A binder at this site has to grip a surface with few large side chains to hold. The target, a stress-response A/B barrel domain-containing protein from Alphaproteobacteria, presents the end of a helix, a short loop and the edge of a strand, where small nonpolar residues and exposed backbone lie between charged groups. Every structure and binding outcome described here is computed, and none is measured.

Target sequence: MHRHTVLFNLKEDANETQVIERLRELAALPTVVAMVLEENIVPISDNSPYKWCLIGDFNDTDAREAYEKHETHVDIIRTTFLPNISGFIMSDINF

Starting nanobody sequence: QVQLQESGGGLVQAGGSLRLSCAASGTISGIVWTGWYRQAPGKERELVAGIWSSGSTTYADSVKSRFTISRDNAKNTVYLQMNSLKPEDTAVYYCAALRDEGGLRKYWGQGTQVTVSS

In silico complex, binder last:
């Protein structure tokens, strides 16, 4: 099992509802086992600087790589994610 | 927790039509999206069509205008109407559903074979 985690913030002028709805479509990509896309419940601080959390679960790292290379993923990242985020960090773990 | 059963596959001549059905049972409250995928021998599984609970639909470019996805909420069934079938549409077709259970979890059917002869 491979878990891909992205913590991110949106720009102040982003249409948050539209961006989040577009990102939820990533769950339909073939290799996604499960996806969480939710707001952080902790108030923003130095120790918790990101408002949004996206977690994708995959059977293995090859499945996560296929997801990243998928044309729908590339399109969503280029047209929706990158233009609207103010920052992000990510991690990938096997378990 | 969610069981999906595909039906309607079979052998058809090029230019023909088939209608696939995906019946959902078990804990079906919270299903927010249902879709059809296909996998040809030696190829990766690809998304063919999907329908959100809102009624919004999406299609792969290769099937646009030929395939139509629809939902019958009374029967908890999603259909894929496949028209103008081509040999390249030959694959095992799988139904999947995303259920909101605090995150989106994907559930798969067993698949149904579609074979299009030239």
């Amino acid at each position: 099992m491979h878990r891909h985690t992205v913590l991110f913030n949106l720009k102040e002028d982003a249409n948050e509802t539209q961006v989040i709805e577009r990102l939820r479509e990533l769950a339909a990509l073939p290799t996604v086992v499960a996806m969480v896309l939710e707001e952080n419940i902790v108030p923003i601080s130095d120790n918790s600087p990101y408002k949004w959390c996206l977690i994708g679960d995959f059977n293995d790292t090859d499945a996560r790589e296929a997801y990243e290379k998928h044309e729908t993923h590339v399109d969503i990242i280029r047209t929706t994610f990158l233009p609207n985020i103010s920052g992000f960090i990510m991690s990938d773990i096997n378990f | 927790q969610v069981q999906l059963q595909e039906s309607g596959g079979g052998l058809v001549q090029a230019g023909g039509s088939l209608r696939l059905s995906c019946a959902a049972s078990g804990t079906i409250s919270g299903i927010v999206w249902t879709g059809w995928y296909r996998q040809a021998p030696g190829k990766e599984r690809e998304l063919v069509a999907g329908i959100w609970s809102s009624g919004s639909t999406t299609y792969a470019d290769s099937v646009k205008s030929r395939f139509t996805i629809s939902r019958d909420n009374a029967k908890n069934t999603v259909y894929l109407q496949m028209n103008s079938l081509k040999p390249e549409d030959t694959a095992v077709y799988y139904c999947a559903a995303l259920r909101d259970e605090g995150g989106l979890r994907k559930y798969w059917g067993q698949g149904t074979q579609v074979t299009v002869s030239s």

Numbering runs sequentially along each chain and follows no antibody scheme. At the start, the binder's W33 (CDR1) rests on target A28, and its W52 (CDR2) on target E25. Framework Y37 hydrogen-bonds to the backbone of target A28 and lies against P30. From CDR3, L98 and L104 meet target A27, L104 pairs with the backbone of M35, and K106 engages the stretch from A27 to V33. This design is the first lead, and all changes are to the binder.

## Variant 1: G103->F

G103, in CDR3, only grazes target M35 and V36. G103->F appears strongly detrimental to predicted binding. The phenylalanine lies against target A34 and V36, but the added contact does not pay off, perhaps because this part of the loop accommodates bulk poorly.

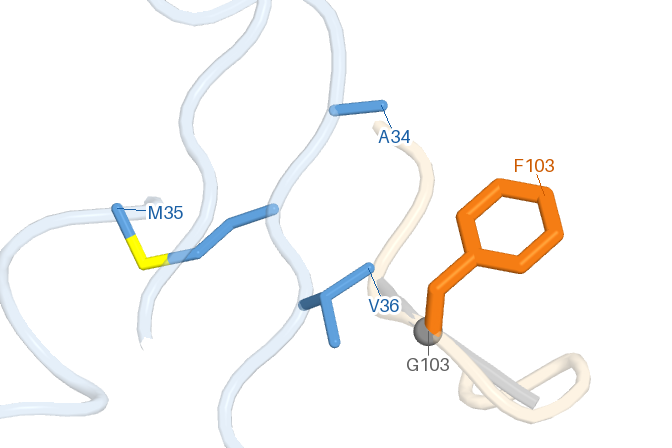
G103->F beside target A34, M35 and V36, with the old side chain gray, the new one orange and target residues blue. These views use one predicted model apiece and draw its polar contacts as dashes; the text goes by what most predictions agree on, which may be fewer bonds.

## Variant 2: D100->E

D100, also in CDR3, has no consistent contact with the target. According to the prediction, the D100->E variant binds better than the current lead. The glutamate forms a salt bridge with target R24, though it also approaches the like-charged E38. Its extra methylene probably supplies the reach that aspartate lacks. The change is carried forward.

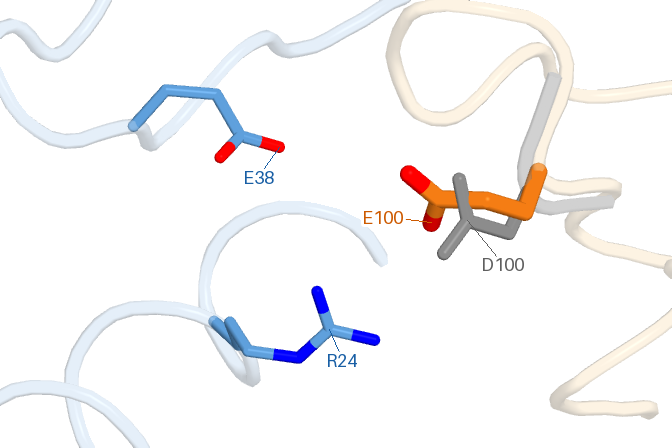
D100->E with target R24 and E38.

## Variant 3: E100->Y

E100 pairs with target R24 and sits near E38. Where E100->Y is made, predicted affinity falls sharply, and no reliable binding pose emerges. Tyrosine cannot form the salt bridge. Since the earlier aspartate manages without one too, the ring's bulk may add to the damage. E100 stays.

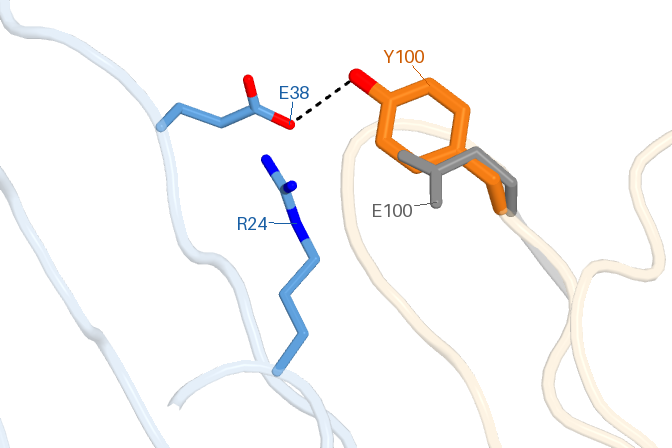
E100->Y with target R24 and E38.

## Variant 4: G103->R

The binder's G103 makes only glancing contact with target M35 and V36. G103->R appears detrimental to binding in the model. The arginine rests on target A34 and forms a salt bridge with D57, but comes close to the positive R3. Repulsion and the cost of fitting a long side chain may outweigh the new pairing.

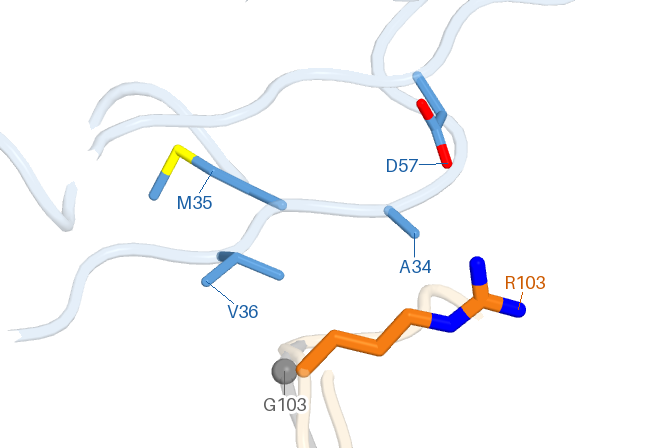
G103->R with target A34, M35, V36 and D57.

## Variant 5: K106->Y

K106, in CDR3, hydrogen-bonds to the backbone of target A27, L29 and V32, lies against A28, and pairs its own backbone with that of V33. The K106->Y variant is predicted to bind far worse than the current lead, and its placement is uncertain. Lysine's ammonium group likely suits the carbonyls exposed where the helix ends, an arrangement that a rigid phenol cannot reproduce.

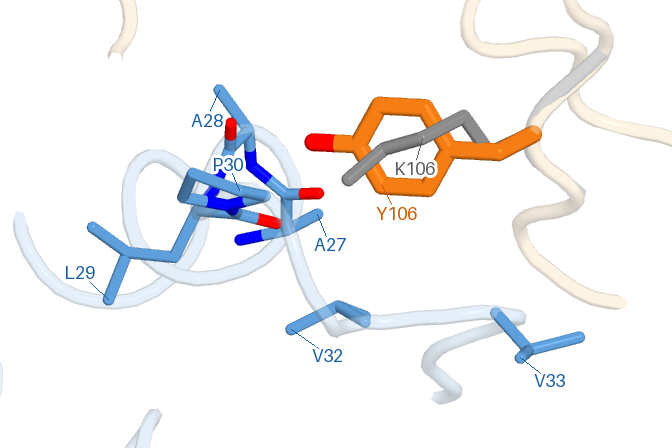
K106->Y, laid onto the earlier design's pose, with target A27, A28, L29, P30, V32 and V33.

## Variant 6: L104->N

In the current lead, the steady contact of CDR3 residue L104 is a backbone hydrogen bond with target M35. Where L104->N is made, computed affinity drops steeply. That bond survives, but the salt bridge between binder E100 and target R24 disappears. The leucine may help position the loop in a way that a polar amide cannot.

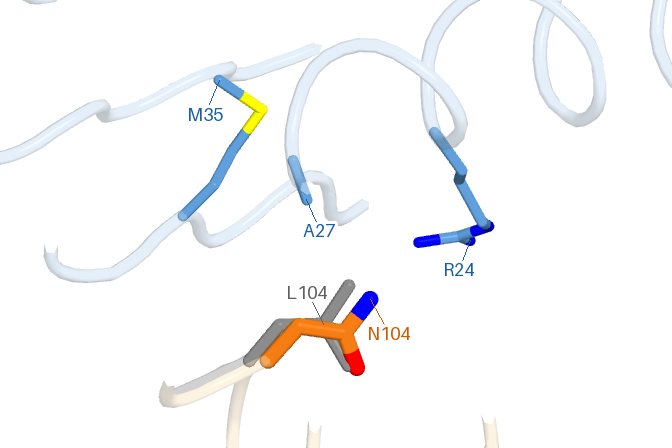
L104->N with target R24, A27 and M35.

## Variant 7: G103->D

G103 skims target M35 and V36. G103->D appears harmful to predicted binding. The aspartate only brushes target A34, M35 and V36, while binder L98 gains contact with target A28. A carboxylate beside this nonpolar stretch may give up some hydration without finding a partner.

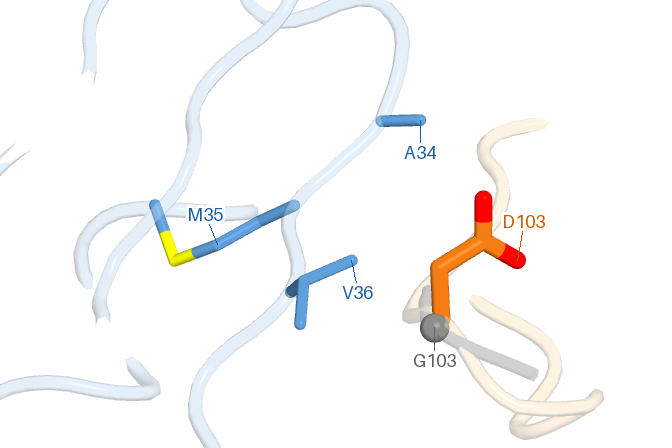
G103->D with target A34, M35 and V36.

## Variant 8: L104->A

L104 pairs with target M35 through its backbone. According to the prediction, the L104->A variant binds far worse than the current lead. As with asparagine, the backbone bond remains and binder E100 loses target R24. Alanine is nonpolar, so the position seems to need leucine's size as well as its hydrophobicity.

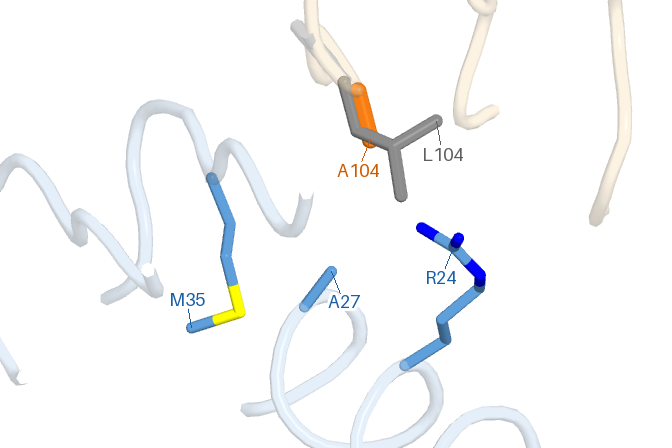
L104->A with target R24, A27 and M35.

## Variant 9: W33->A

The binder's W33 covers target A28 from CDR1. Where W33->A is made, predicted affinity slips. The alanine makes no lasting contact with the target, and although binder L98 now touches A28, this does not compensate. A methyl group is probably too short to meet so small a target side chain.

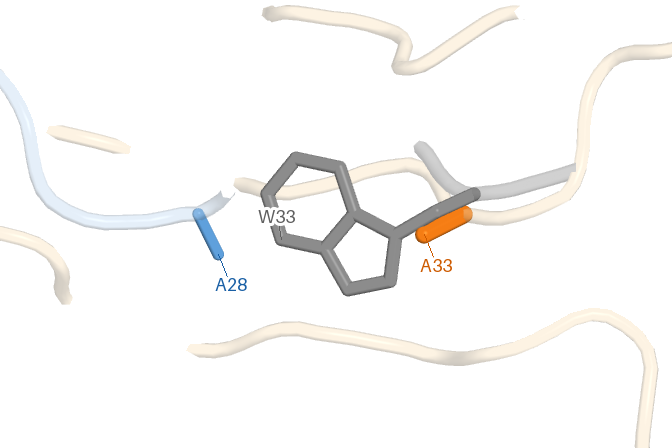
W33->A with target A28.

## Variant 10: L98->Y

L98, in CDR3, sits against target A27. L98->Y appears severely detrimental to modelled binding, and the complex has no dependable pose. With no new contacts to inspect, one possible reason is that a long, flat ring does not fit where the branched leucine meets the helix.

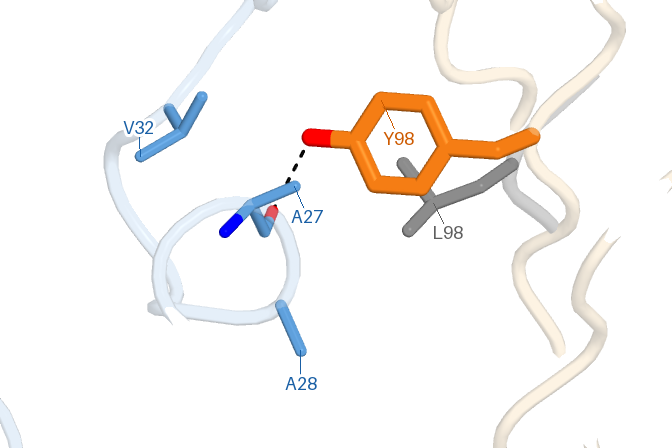
L98->Y with target A27, A28 and V32.

## Variant 11: G102->V

G102, in CDR3, barely reaches target V36. The prediction has the G102->V variant binding worse than the current lead. Valine touches V36 just as faintly, so the contacts do not explain the loss. The loop may need a backbone conformation that comes more easily to glycine.

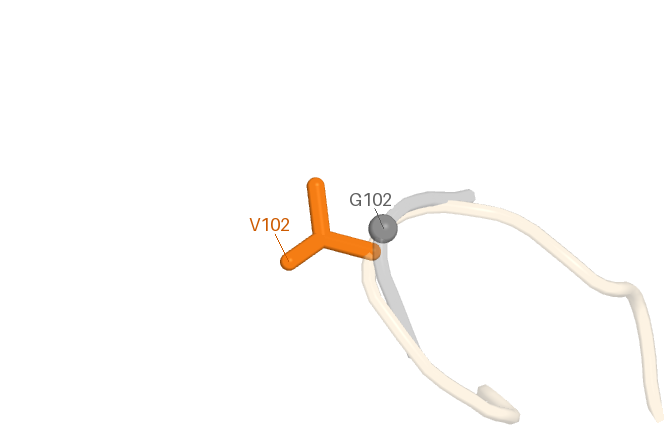
G102->V, with no target residue close enough to be drawn.

## Variant 12: G103->S

G103 lies lightly along target M35 and V36. Where G103->S is made, predicted affinity is essentially preserved. Serine grazes target A34, M35 and V36, and binder L104 now rests against M35. A small, neutral side chain seems acceptable here, unlike the bulky or charged ones. With no clear gain, the current lead keeps glycine.

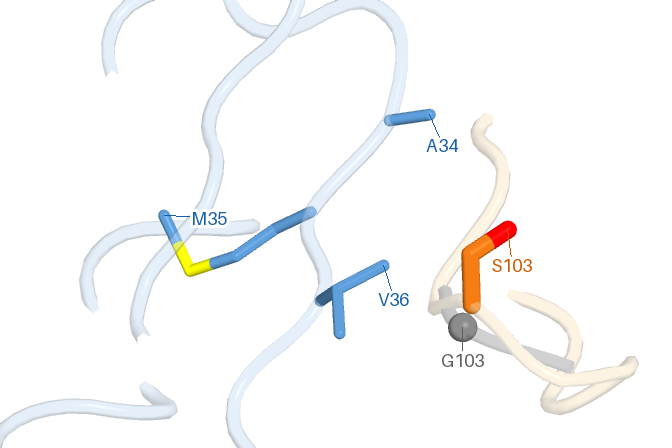
G103->S with target A34, M35 and V36.

## Variant 13: L98->F

The binder's L98 contacts target A27. L98->F appears very damaging to predicted binding, and again no trustworthy pose is found. Phenylalanine lacks tyrosine's hydroxyl yet fares similarly, which points to the ring's size or shape as the likely problem.

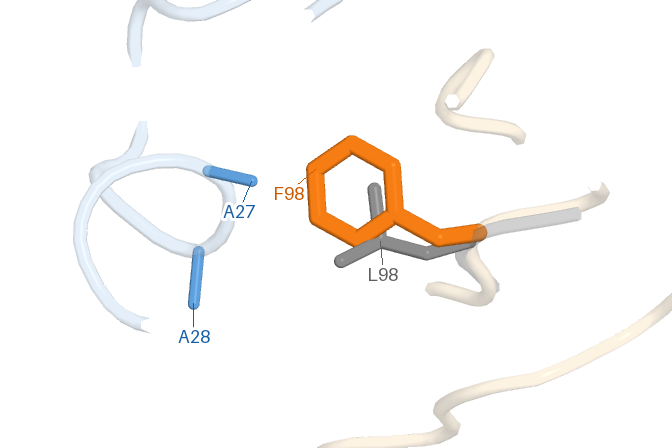
L98->F with target A27 and A28.

## Variant 14: G102->I

G102 has only a marginal contact with target V36. According to the prediction, the G102->I variant binds worse than the current lead. The larger side chain gets no better hold on V36. Isoleucine and valine both branch at the beta carbon and restrict the backbone, consistent with a need for glycine's freedom.

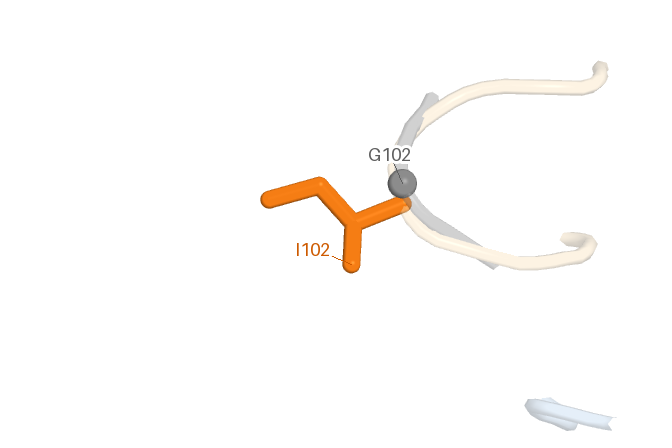
G102->I, with no target residue near enough to be shown.

## Variant 15: K106->N

K106 bonds to the backbone of target A27, L29, V32 and V33 and leans on A28. Where K106->N is made, computed affinity falls a long way. Asparagine keeps hydrogen bonds to A27 and V32 but loses the rest. Elsewhere, binder Y37 settles against target A28, and binder R45 meets target P30 and makes a backbone hydrogen bond to H70. These additions suggest a shifted pose that cannot make up for lysine's length and charge.

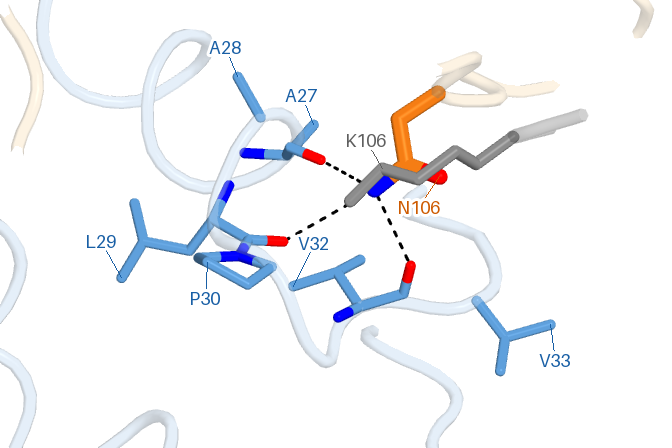
K106->N with target A27, A28, L29, P30, V32 and V33.

## Variant 16: W33->Y

The indole of binder W33 lies on target A28. W33->Y appears beneficial to predicted binding. Tyrosine covers the same residue, so the contacts alone do not account for the gain. Given the alanine result, an aromatic face seems useful here, and the smaller ring may fit more comfortably. The current lead now carries Y33 along with E100.

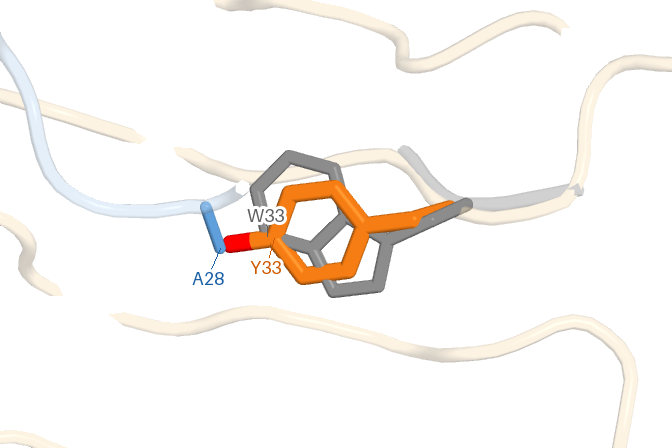
W33->Y with target A28.

## Variant 17: K106->M

K106 hydrogen-bonds to the backbone of target A27, L29 and V32, contacts A28 and pairs with V33. The K106->M variant is predicted to bind far worse than the current lead. Methionine retains the A28 contact and the backbone pairing with V33, but the other hydrogen bonds vanish. Because it resembles lysine in shape, the loss most likely reflects the missing ammonium group.

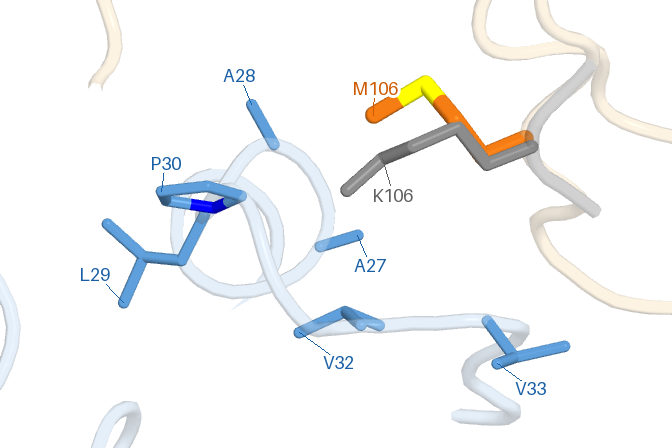
K106->M with target A27, A28, L29, P30, V32 and V33.

## Variant 18: K106->Y

This change returns, now alongside Y33, with K106 still engaging target A27, A28, L29, V32 and V33. Where K106->Y is made, predicted affinity again drops sharply, and no credible pose results. The different ring in CDR1 does not appear to lessen the dependence on lysine.

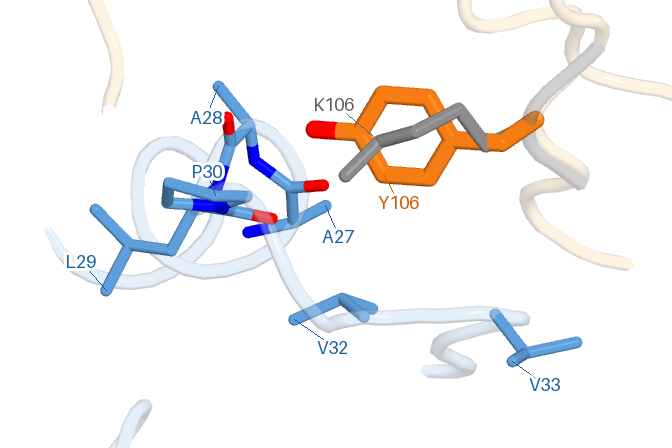
K106->Y with target A27, A28, L29, P30, V32 and V33.

## The resulting design

The best design overall carries W33->Y/D100->E. It is predicted to bind far better than the starting nanobody, and its interface is modelled with confidence.

Final sequence: QVQLQESGGGLVQAGGSLRLSCAASGTISGIVYTGWYRQAPGKERELVAGIWSSGSTTYADSVKSRFTISRDNAKNTVYLQMNSLKPEDTAVYYCAALREEGGLRKYWGQGTQVTVSS

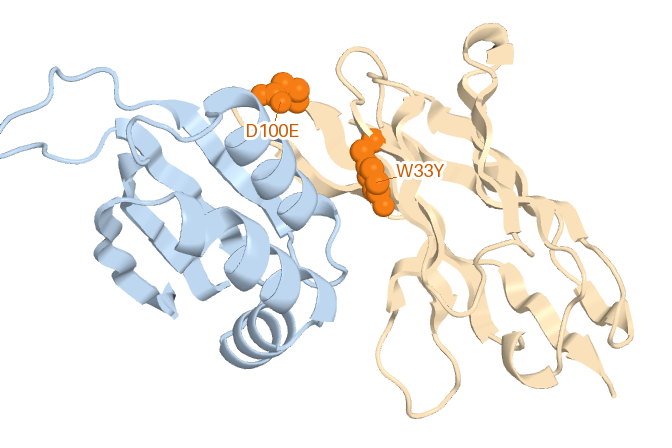
The final complex, with the target pale blue, the binder pale orange and the side chains that differ from the start as orange spheres.

## What this target wants

The predictions favor a binder that satisfies the exposed backbone at the end of the target's helix and covers the neighbouring alanines. Binder position 106 calls for lysine, whose charged tip is within reach of target A27, L29 and V32; the aromatic, short polar and nonpolar substitutes all fare much worse. Leucine is favored at 98, against target A27 and A28, and at 104, where it meets R24 and A27 in the final model and pairs with the M35 backbone. Position 100 favors glutamate, long enough to reach target R24, and position 33 an aromatic ring over A28, preferably tyrosine. Binder Y37 and W52 keep their contacts, but neither is varied, so their contribution is untested.

The predictions argue against rings at binder positions 98, 100 and 106, smaller residues at 104, beta-branched residues at 102, and bulk or charge at 103. Glycine remains the choice at 102, and glycine or serine at 103, where even a new salt bridge or added nonpolar contact comes with weaker predicted binding.